# Side-chain swaps in a minibinder for a DUF1415 protein

The target is a bacterial DUF1415 domain-containing protein.

Target sequence: MDEQIISDVEQWLDEVVIGLELCPFAAKPRREGRVRIAVSHARDEEALLNDLQAELERLSDTPAEQLETTLLAIPDMLEDFADYNDFLDAVDLWVEHFGWEGELQVASFHPQYQFADTDSDDPGNLTNRSPWPLLHIIREESLEKIIAHYPDVDAIPERNVKRMKALSAEERNRLFPYLFG

Starting binder: MRRMSLAEFRAELERIASEIKARSSGSEPSLFLETHRPVLSALKEQVGDEALFVRLQQERRRARRRGAGSEEGREYDAYYDEIRDALREALESQ

Backbone model:
């Protein structure tokens, strides 16, 4: 069960995130084995926050040379995007309260992700549509380095949306089989 | 946010926080969930349109993460933070 969930996330990471260059800094950590994919079997929000805290601590306690970033997959709850989105507010409060602000942040991916001011079928939403609900724990220092060395960081979201809109229906079916099956 | 004044909303949140404080003995995750749910529910009720609420939440996060976002999203963020902080402070002060 966990092996299939991890394999799904790895395939998405390799073929979508890296393969379509949605995140320009993901390839190196992935090649070097510094991306952790963890699975939370939590079935309620309290258990999920405990699992999230353990992963925040693991990343904080491990040098970036060994572990750059963590993707926490959530197969057993938050399948509804509205519920997932509401939970992200609890995540933000948690990160603030336990002093992770400035060190770690959490980014979002969900199978039904929907950006503000879009219809649910807007191809731009695909930039954040993962095979499972994910909490992506990112080192702030890593983001600072990317921003300092990547001259057009602010253009990445728009460029990624353009890439999603340019995909043919056949390409979307191949890259997102969990959505277009 | 058109259904009640901020002052009325604060008063209601303080009342809820007092009830939670009187009953709380749980773990830190339980306390955060008890703080978060009343705020989120009250904000959903105040907005009155779930699709719009989702959009404002996303703009709030964008504004916090990169300092970018709509002016409406930043105003929503400031309102959310004020209410959340008042509720959390009431719970922690005992």
């Amino acid at each position: 069960m966990d092996e299939q969930i991890i394999s799904d996330v790895e395939q998405w990471l390799d073929e979508v995130v890296i393969g379509l260059e949605l995140c320009p800094f993901a390839a190196k950590p992935r090649r070097e084995g510094r991306v952790r994919i963890a699975v939370s079997h939590a079935r309620d929000e309290e258990a999920l926050l405990n699992d999230l805290q353990a992963e925040l601590e693991r990343l904080s306690d491990t040098p970036a040379e060994q572990l750059e970033t963590t993707l926490l997959a959530i197969p057993d709850m938050l399948e509804d995007f509205a519920d997932y989105n509401d939970f992200l507010d609890a995540v933000d409060l948690w990160v603030e309260h336990f002093g992770w602000e400035g060190e770690l942040q959490v980014a979002s991916f969900h199978p039904q992700y929907q950006f503000a001011d879009t219809d649910s079928d807007d191809p731009g939403n695909l930039t954040n549509r993962s095979p499972w609900p994910l909490l992506h724990i990112i080192r702030e220092e890593s983001l600072e380095k990317i921003i300092a060395h990547y001259p057009d960081v602010d253009a990445i979201p728009e460029r990624n949306v353009k890439r999603m809109k340019a995909l043919s229906a056949e390409e979307r079916n191949r890259l997102f089989p969990y959505l277009f099956g | 946010m058109r259904r009640m004044s901020l002052a009325e909303f604060r008063a209601e949140l303080e009342r809820i926080a007092s009830e939670i404080k009187a009953r709380s003995s749980g773990s830190e995750p339980s306390l955060f969930l008890e703080t978060h749910r009343p705020v989120l529910s009250a904000l959903k009720e105040q907005v009155g349109d779930e699709a719009l609420f989702v959009r404002l939440q996303q703009e709030r996060r964008r504004a916090r993460r990169r300092g970018a976002g709509s002016e409406e999203g930043r105003e929503y963020d400031a309102y959310y933070d004020e209410i959340r902080d008042a509720l959390r402070e009431a719970l922690e002060s005992q």

All structures and changes in binding described here are computed predictions, not measurements.

## Q57I

Is the Q57I variant a better binder than the starting design?

Prediction: No, it is a poorer one. The binder's Q57, in helix 3, hydrogen-bonds to the target's N85 and D89. Isoleucine's side chain cannot make those bonds, which may explain why the variant has no reliable modelled pose. The starting design remains the current lead.

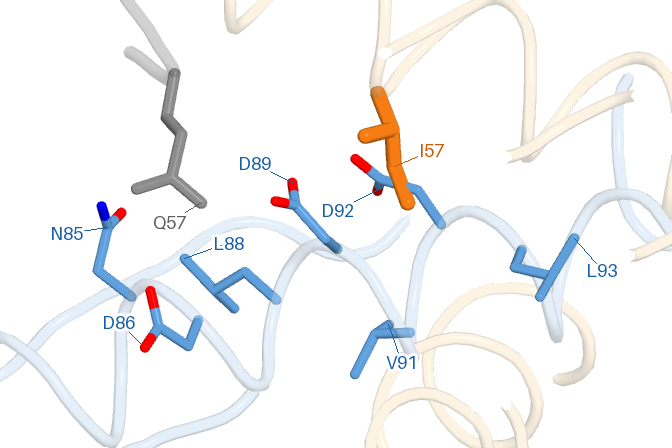
Q57I overlaid on the earlier pose near target N85, D86 and D89, with the old side chain gray, the new one orange and target residues blue. In every panel, a dashed line is a polar contact in that particular model; the text goes by what most predictions agree on, which may be fewer bonds.

## Q57R

If the binder carries Q57R, does its binding get stronger?

Prediction: No, it weakens, and the swap is dropped. Arginine might seem a natural partner for the target's D89, but no convincing complex emerges. Its longer side chain probably fits poorly where glutamine bonds to N85 and D89.

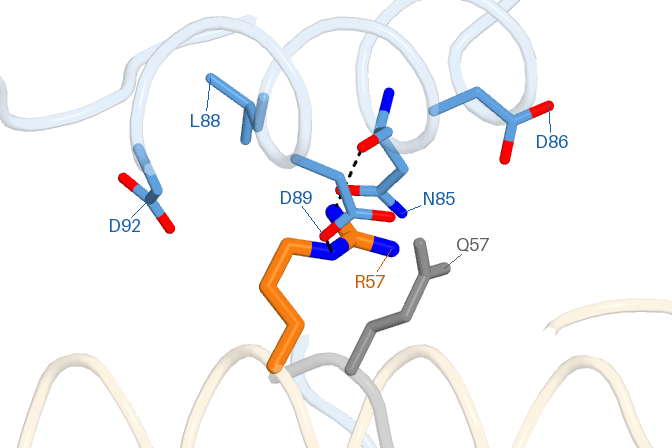
Q57R beside target N85, D86 and D89.

## Q58I

Does Q58I show enhanced affinity over the current lead?

Prediction: No, affinity is diminished, so Q58 stays. This helix 3 glutamine hydrogen-bonds to the backbone of target Q114 and A116 while resting against F115 and A116. Isoleucine's placement is uncertain, and its nonpolar side chain would leave those backbone groups without this partner.

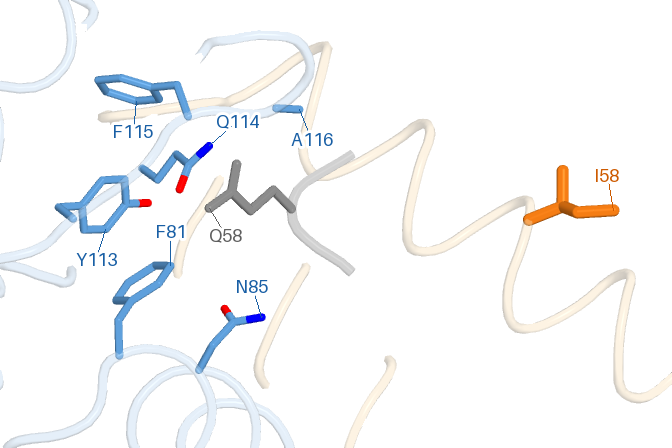
Q58I overlaid on the earlier pose near target Q114, F115 and A116.

## R37K and K44R

What do R37K and K44R together do to the interaction?

Prediction: They tighten it, and this variant becomes the current lead. Both helix 2 positions stay positive and keep their salt bridges, 37 with target E45 and 44 with target D86. Elsewhere, binder Q57 gains a hydrogen bond to D86 and binder Y80 meets target L93. Less favorably, binder R61 loses its bridge to target D92, and binder D81 comes near the like-charged target E96. Small shifts in fit may account for the gain, but neither swap can be credited alone.

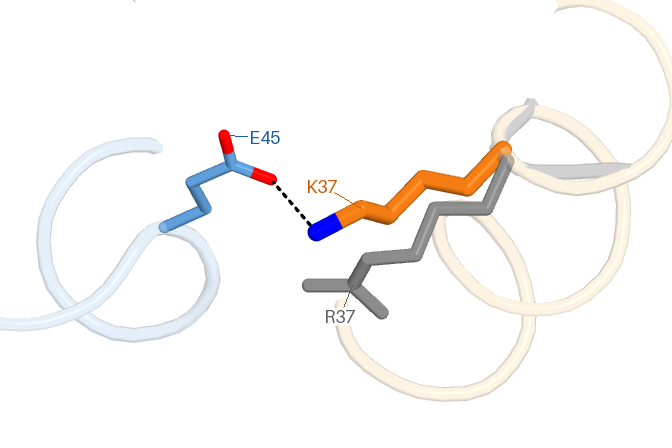
R37K beside target E45.

## R44Y

What is the verdict on R44Y?

Prediction: Strongly detrimental, so R44 is kept. Tyrosine is bulky and neutral, and cannot reproduce arginine's salt bridge with target D86. Losing that charge pair plausibly explains why the binder finds no dependable position.

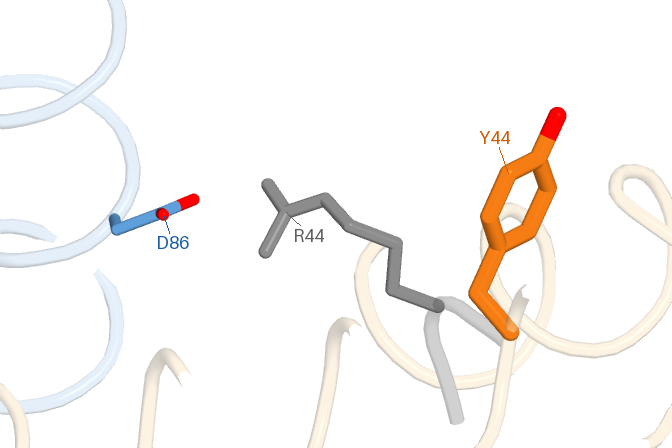
R44Y overlaid on the earlier pose at target D86.

## Q57N

Relative to the current lead, would Q57N raise or lower binding?

Prediction: Most likely lower it, by a lot, and Q57 stays. In the current lead, this glutamine hydrogen-bonds to target N85, D86 and D89. Asparagine offers the same amide on a chain one carbon shorter, yet the binding mode becomes uncertain. Together with the isoleucine and arginine variants, this suggests that the site needs both glutamine's chemistry and its reach.

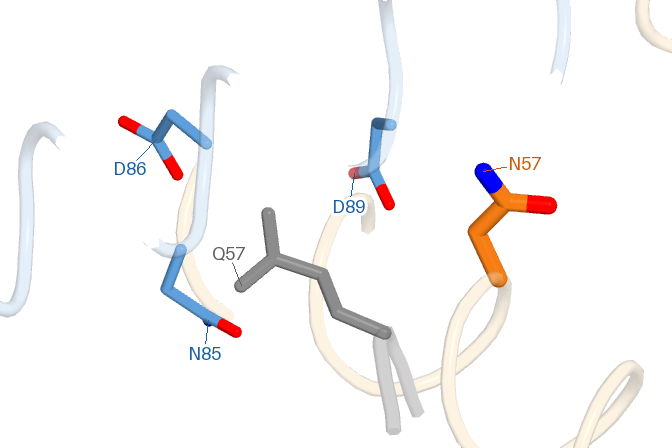
Q57N overlaid on the earlier pose near target N85, D86 and D89.

## L40K and R55L

Is the variant with L40K and R55L a better binder than the current lead?

Prediction: No, it is far poorer, and neither swap is kept. Binder L40, in helix 2, lies against target D86. Binder R55, in helix 3, contacts target A116 and forms a salt bridge with D117. The variant has no trustworthy pose. Leucine's inability to pair with D117 is a plausible cause, but the two swaps' effects cannot be separated.

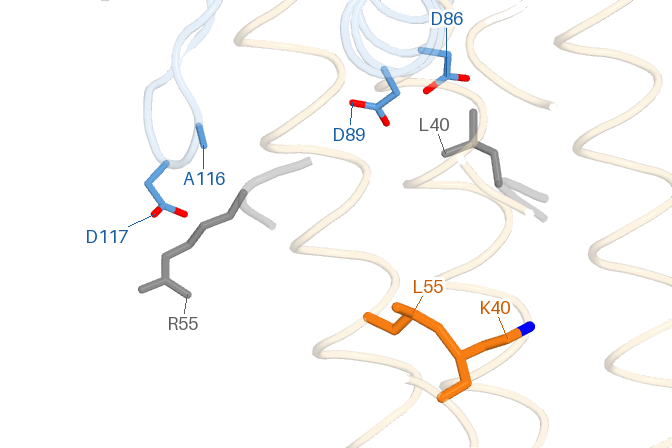
L40K and R55L overlaid on the earlier pose with target D86, D89, A116 and D117.

## R65F

If the binder carries R65F, does its binding get stronger?

Prediction: No, it stays about the same, and the current lead is unchanged. R65, in a binder loop, only grazes target Q105, V106 and A107. Phenylalanine settles against target Q105 and L143, and binder R61 regains its bridge to D92. These contacts bring no clear benefit, suggesting that position 65 carries little of the interface.

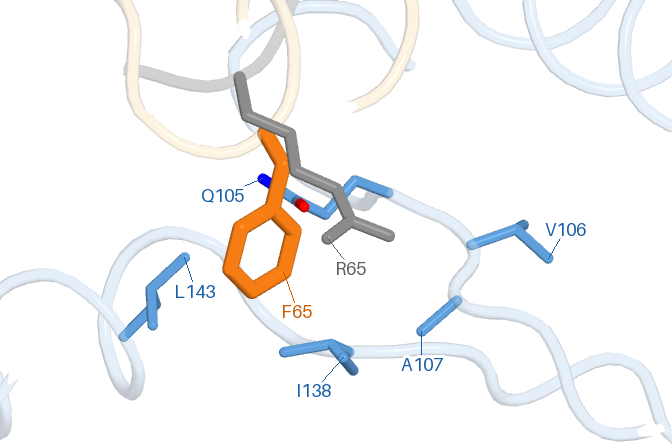
R65F near target Q105, V106, A107 and L143.

## R55H

Does R55H show enhanced affinity over the current lead?

Prediction: No, affinity is greatly diminished, so R55 remains. Histidine is shorter than arginine and mostly uncharged at neutral pH, making it a poor partner for target D117. The complex is no longer modelled with confidence. This variant and the one containing R55L both fit the idea that the D117 salt bridge matters.

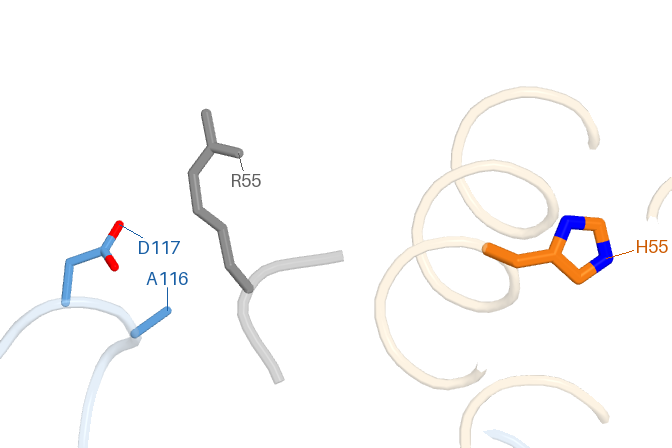
R55H overlaid on the earlier pose near target A116 and D117.

## F32I

What does F32I do to the interaction?

Prediction: It loosens it greatly, and the swap is discarded. Binder F32, in helix 2, nestles against target A90, L93, W94 and H97, a largely nonpolar helical surface. The isoleucine variant cannot be placed reliably. Though still hydrophobic, its smaller, branched side chain probably cannot cover the patch as the flat ring does.

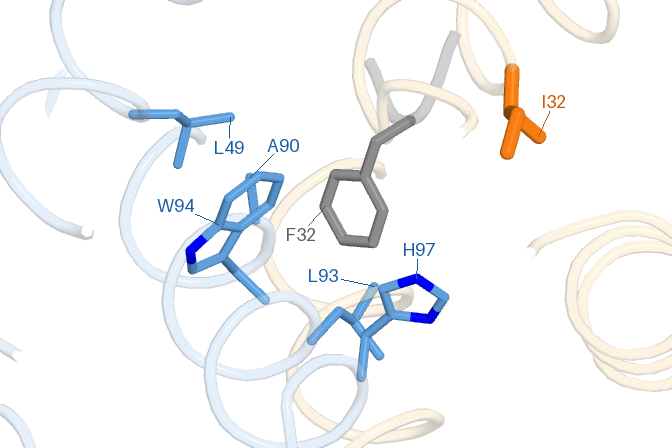
F32I overlaid on the earlier pose among target L49, A90, L93, W94 and H97.

## R44E

What is the verdict on R44E?

Prediction: Strongly detrimental, leaving the current lead in place. The swap puts a negative charge where arginine pairs with target D86, and no credible pose results. Repulsion likely replaces attraction. Since neutral tyrosine also fares badly, the position appears to need a positive charge.

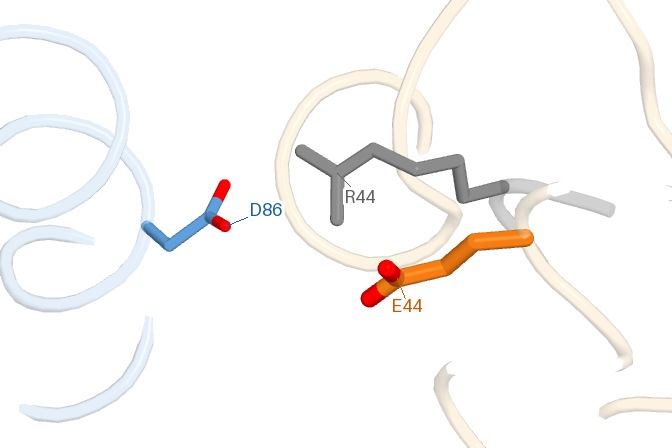
R44E overlaid on the earlier pose at target D86.

## K37G

Would K37G be expected to raise or lower binding?

Prediction: Lower it sharply, so K37 is retained. Glycine has no side chain to bridge to target E45, and its flexibility tends to destabilize helices. Either effect could explain why this variant's docking is left in doubt.

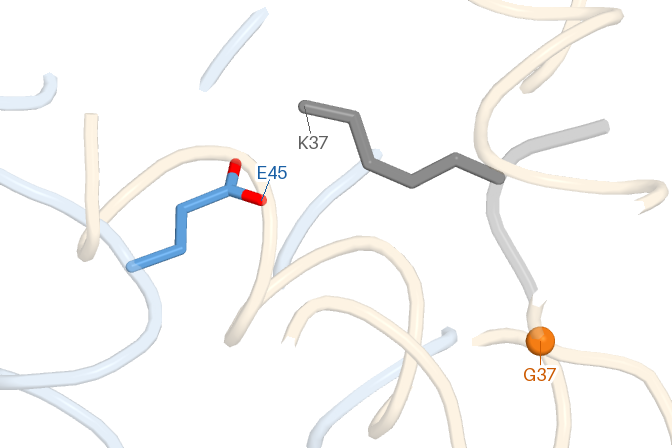
K37G overlaid on the earlier pose at target E45.

## L40Q

Is the L40Q variant a better binder than the current lead?

Prediction: Yes, it is better, and it becomes the current lead. Leucine merely rests against target D86. Glutamine keeps that contact and adds hydrogen bonds to the D86 backbone and to target D89, while binder F32 picks up target L49. An amide seems to suit this acidic surface better than a hydrocarbon does.

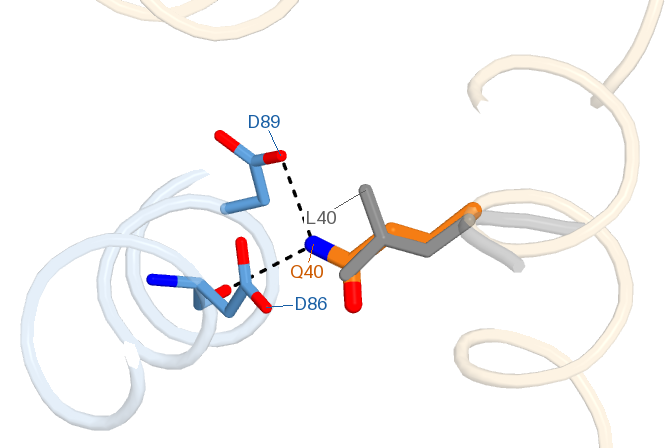
L40Q beside target D86 and D89.

## H36F

If the binder carries H36F, does its binding get stronger?

Prediction: Yes, much stronger, and the swap joins the current lead. At this helix 2 position, both rings touch target D89, A90 and L93, so the list of partners does not explain the gain. The larger, less polar phenylalanine may cover A90 and L93 more effectively.

Other contacts shift too. Binder R64 trades salt bridges with target E96 and E101 for one with D92, and now lies against target Q105 and hydrogen-bonds to it. Binder F32 loses touch with target H97.

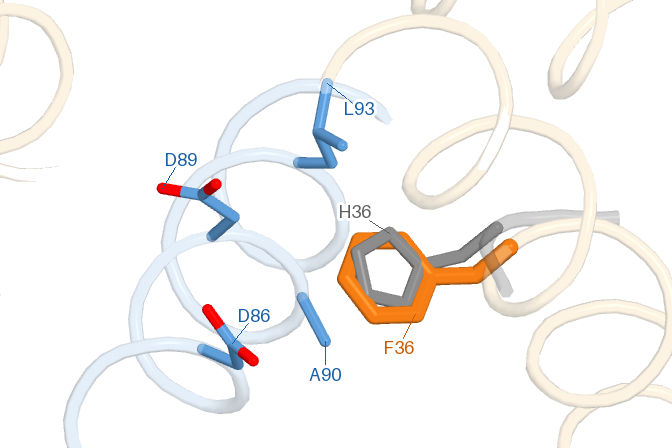
H36F near target D89, A90 and L93.

## R84I

Does R84I show enhanced affinity over the current lead?

Prediction: No, affinity is greatly diminished, and R84 stays. In binder helix 4, arginine lies against target L93 and E96 and forms a salt bridge with E96. Isoleucine touches both but cannot pair with the charge, a likely reason for the drop. Binder R64 also loses hydrogen bonds to target Q105 and the V106 backbone, and binder R65 leaves target E101.

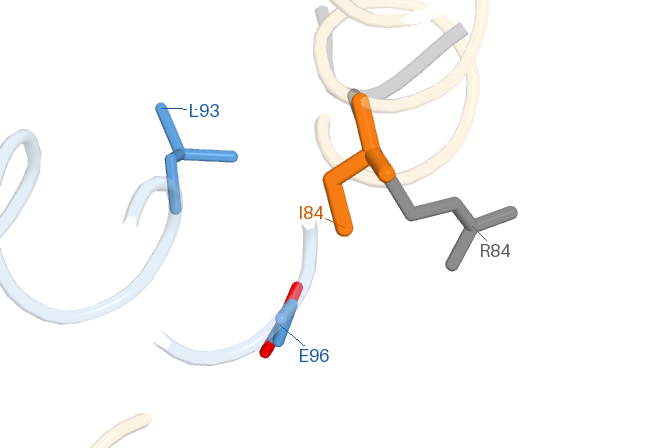
R84I beside target L93 and E96.

## The final design

The best design overall carries H36F, R37K, L40Q and K44R. It is predicted to bind far better than the starting design, with a confidently modelled interface.

Final binder: MRRMSLAEFRAELERIASEIKARSSGSEPSLFLETFKPVQSALREQVGDEALFVRLQQERRRARRRGAGSEEGREYDAYYDEIRDALREALESQ

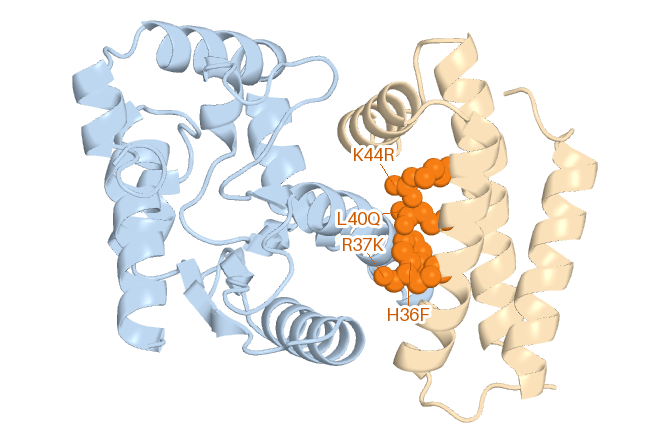
The final complex, with the target pale blue, the binder pale orange and side chains that differ from the start as orange spheres.

## What this target wants from a binder

The predictions favor aromatic, nonpolar side chains at binder positions 32 and 36, with phenylalanine at both covering the target's patch around A90 and L93.

They also favor long, positive side chains facing the target's acids: binder K37 with E45, R44 with D86, R55 with D117 and R84 with E96. Glutamine is preferred for hydrogen bonding, at binder positions 40 and 57 toward target D86 and D89, and at 58 toward the backbone of target Q114 and A116. Binder position 65 appears more tolerant.

The predictions argue against removing or reversing those positive charges, putting nonpolar side chains at the glutamine positions, changing the reach of Q57, or replacing the F32 ring with a smaller branched side chain.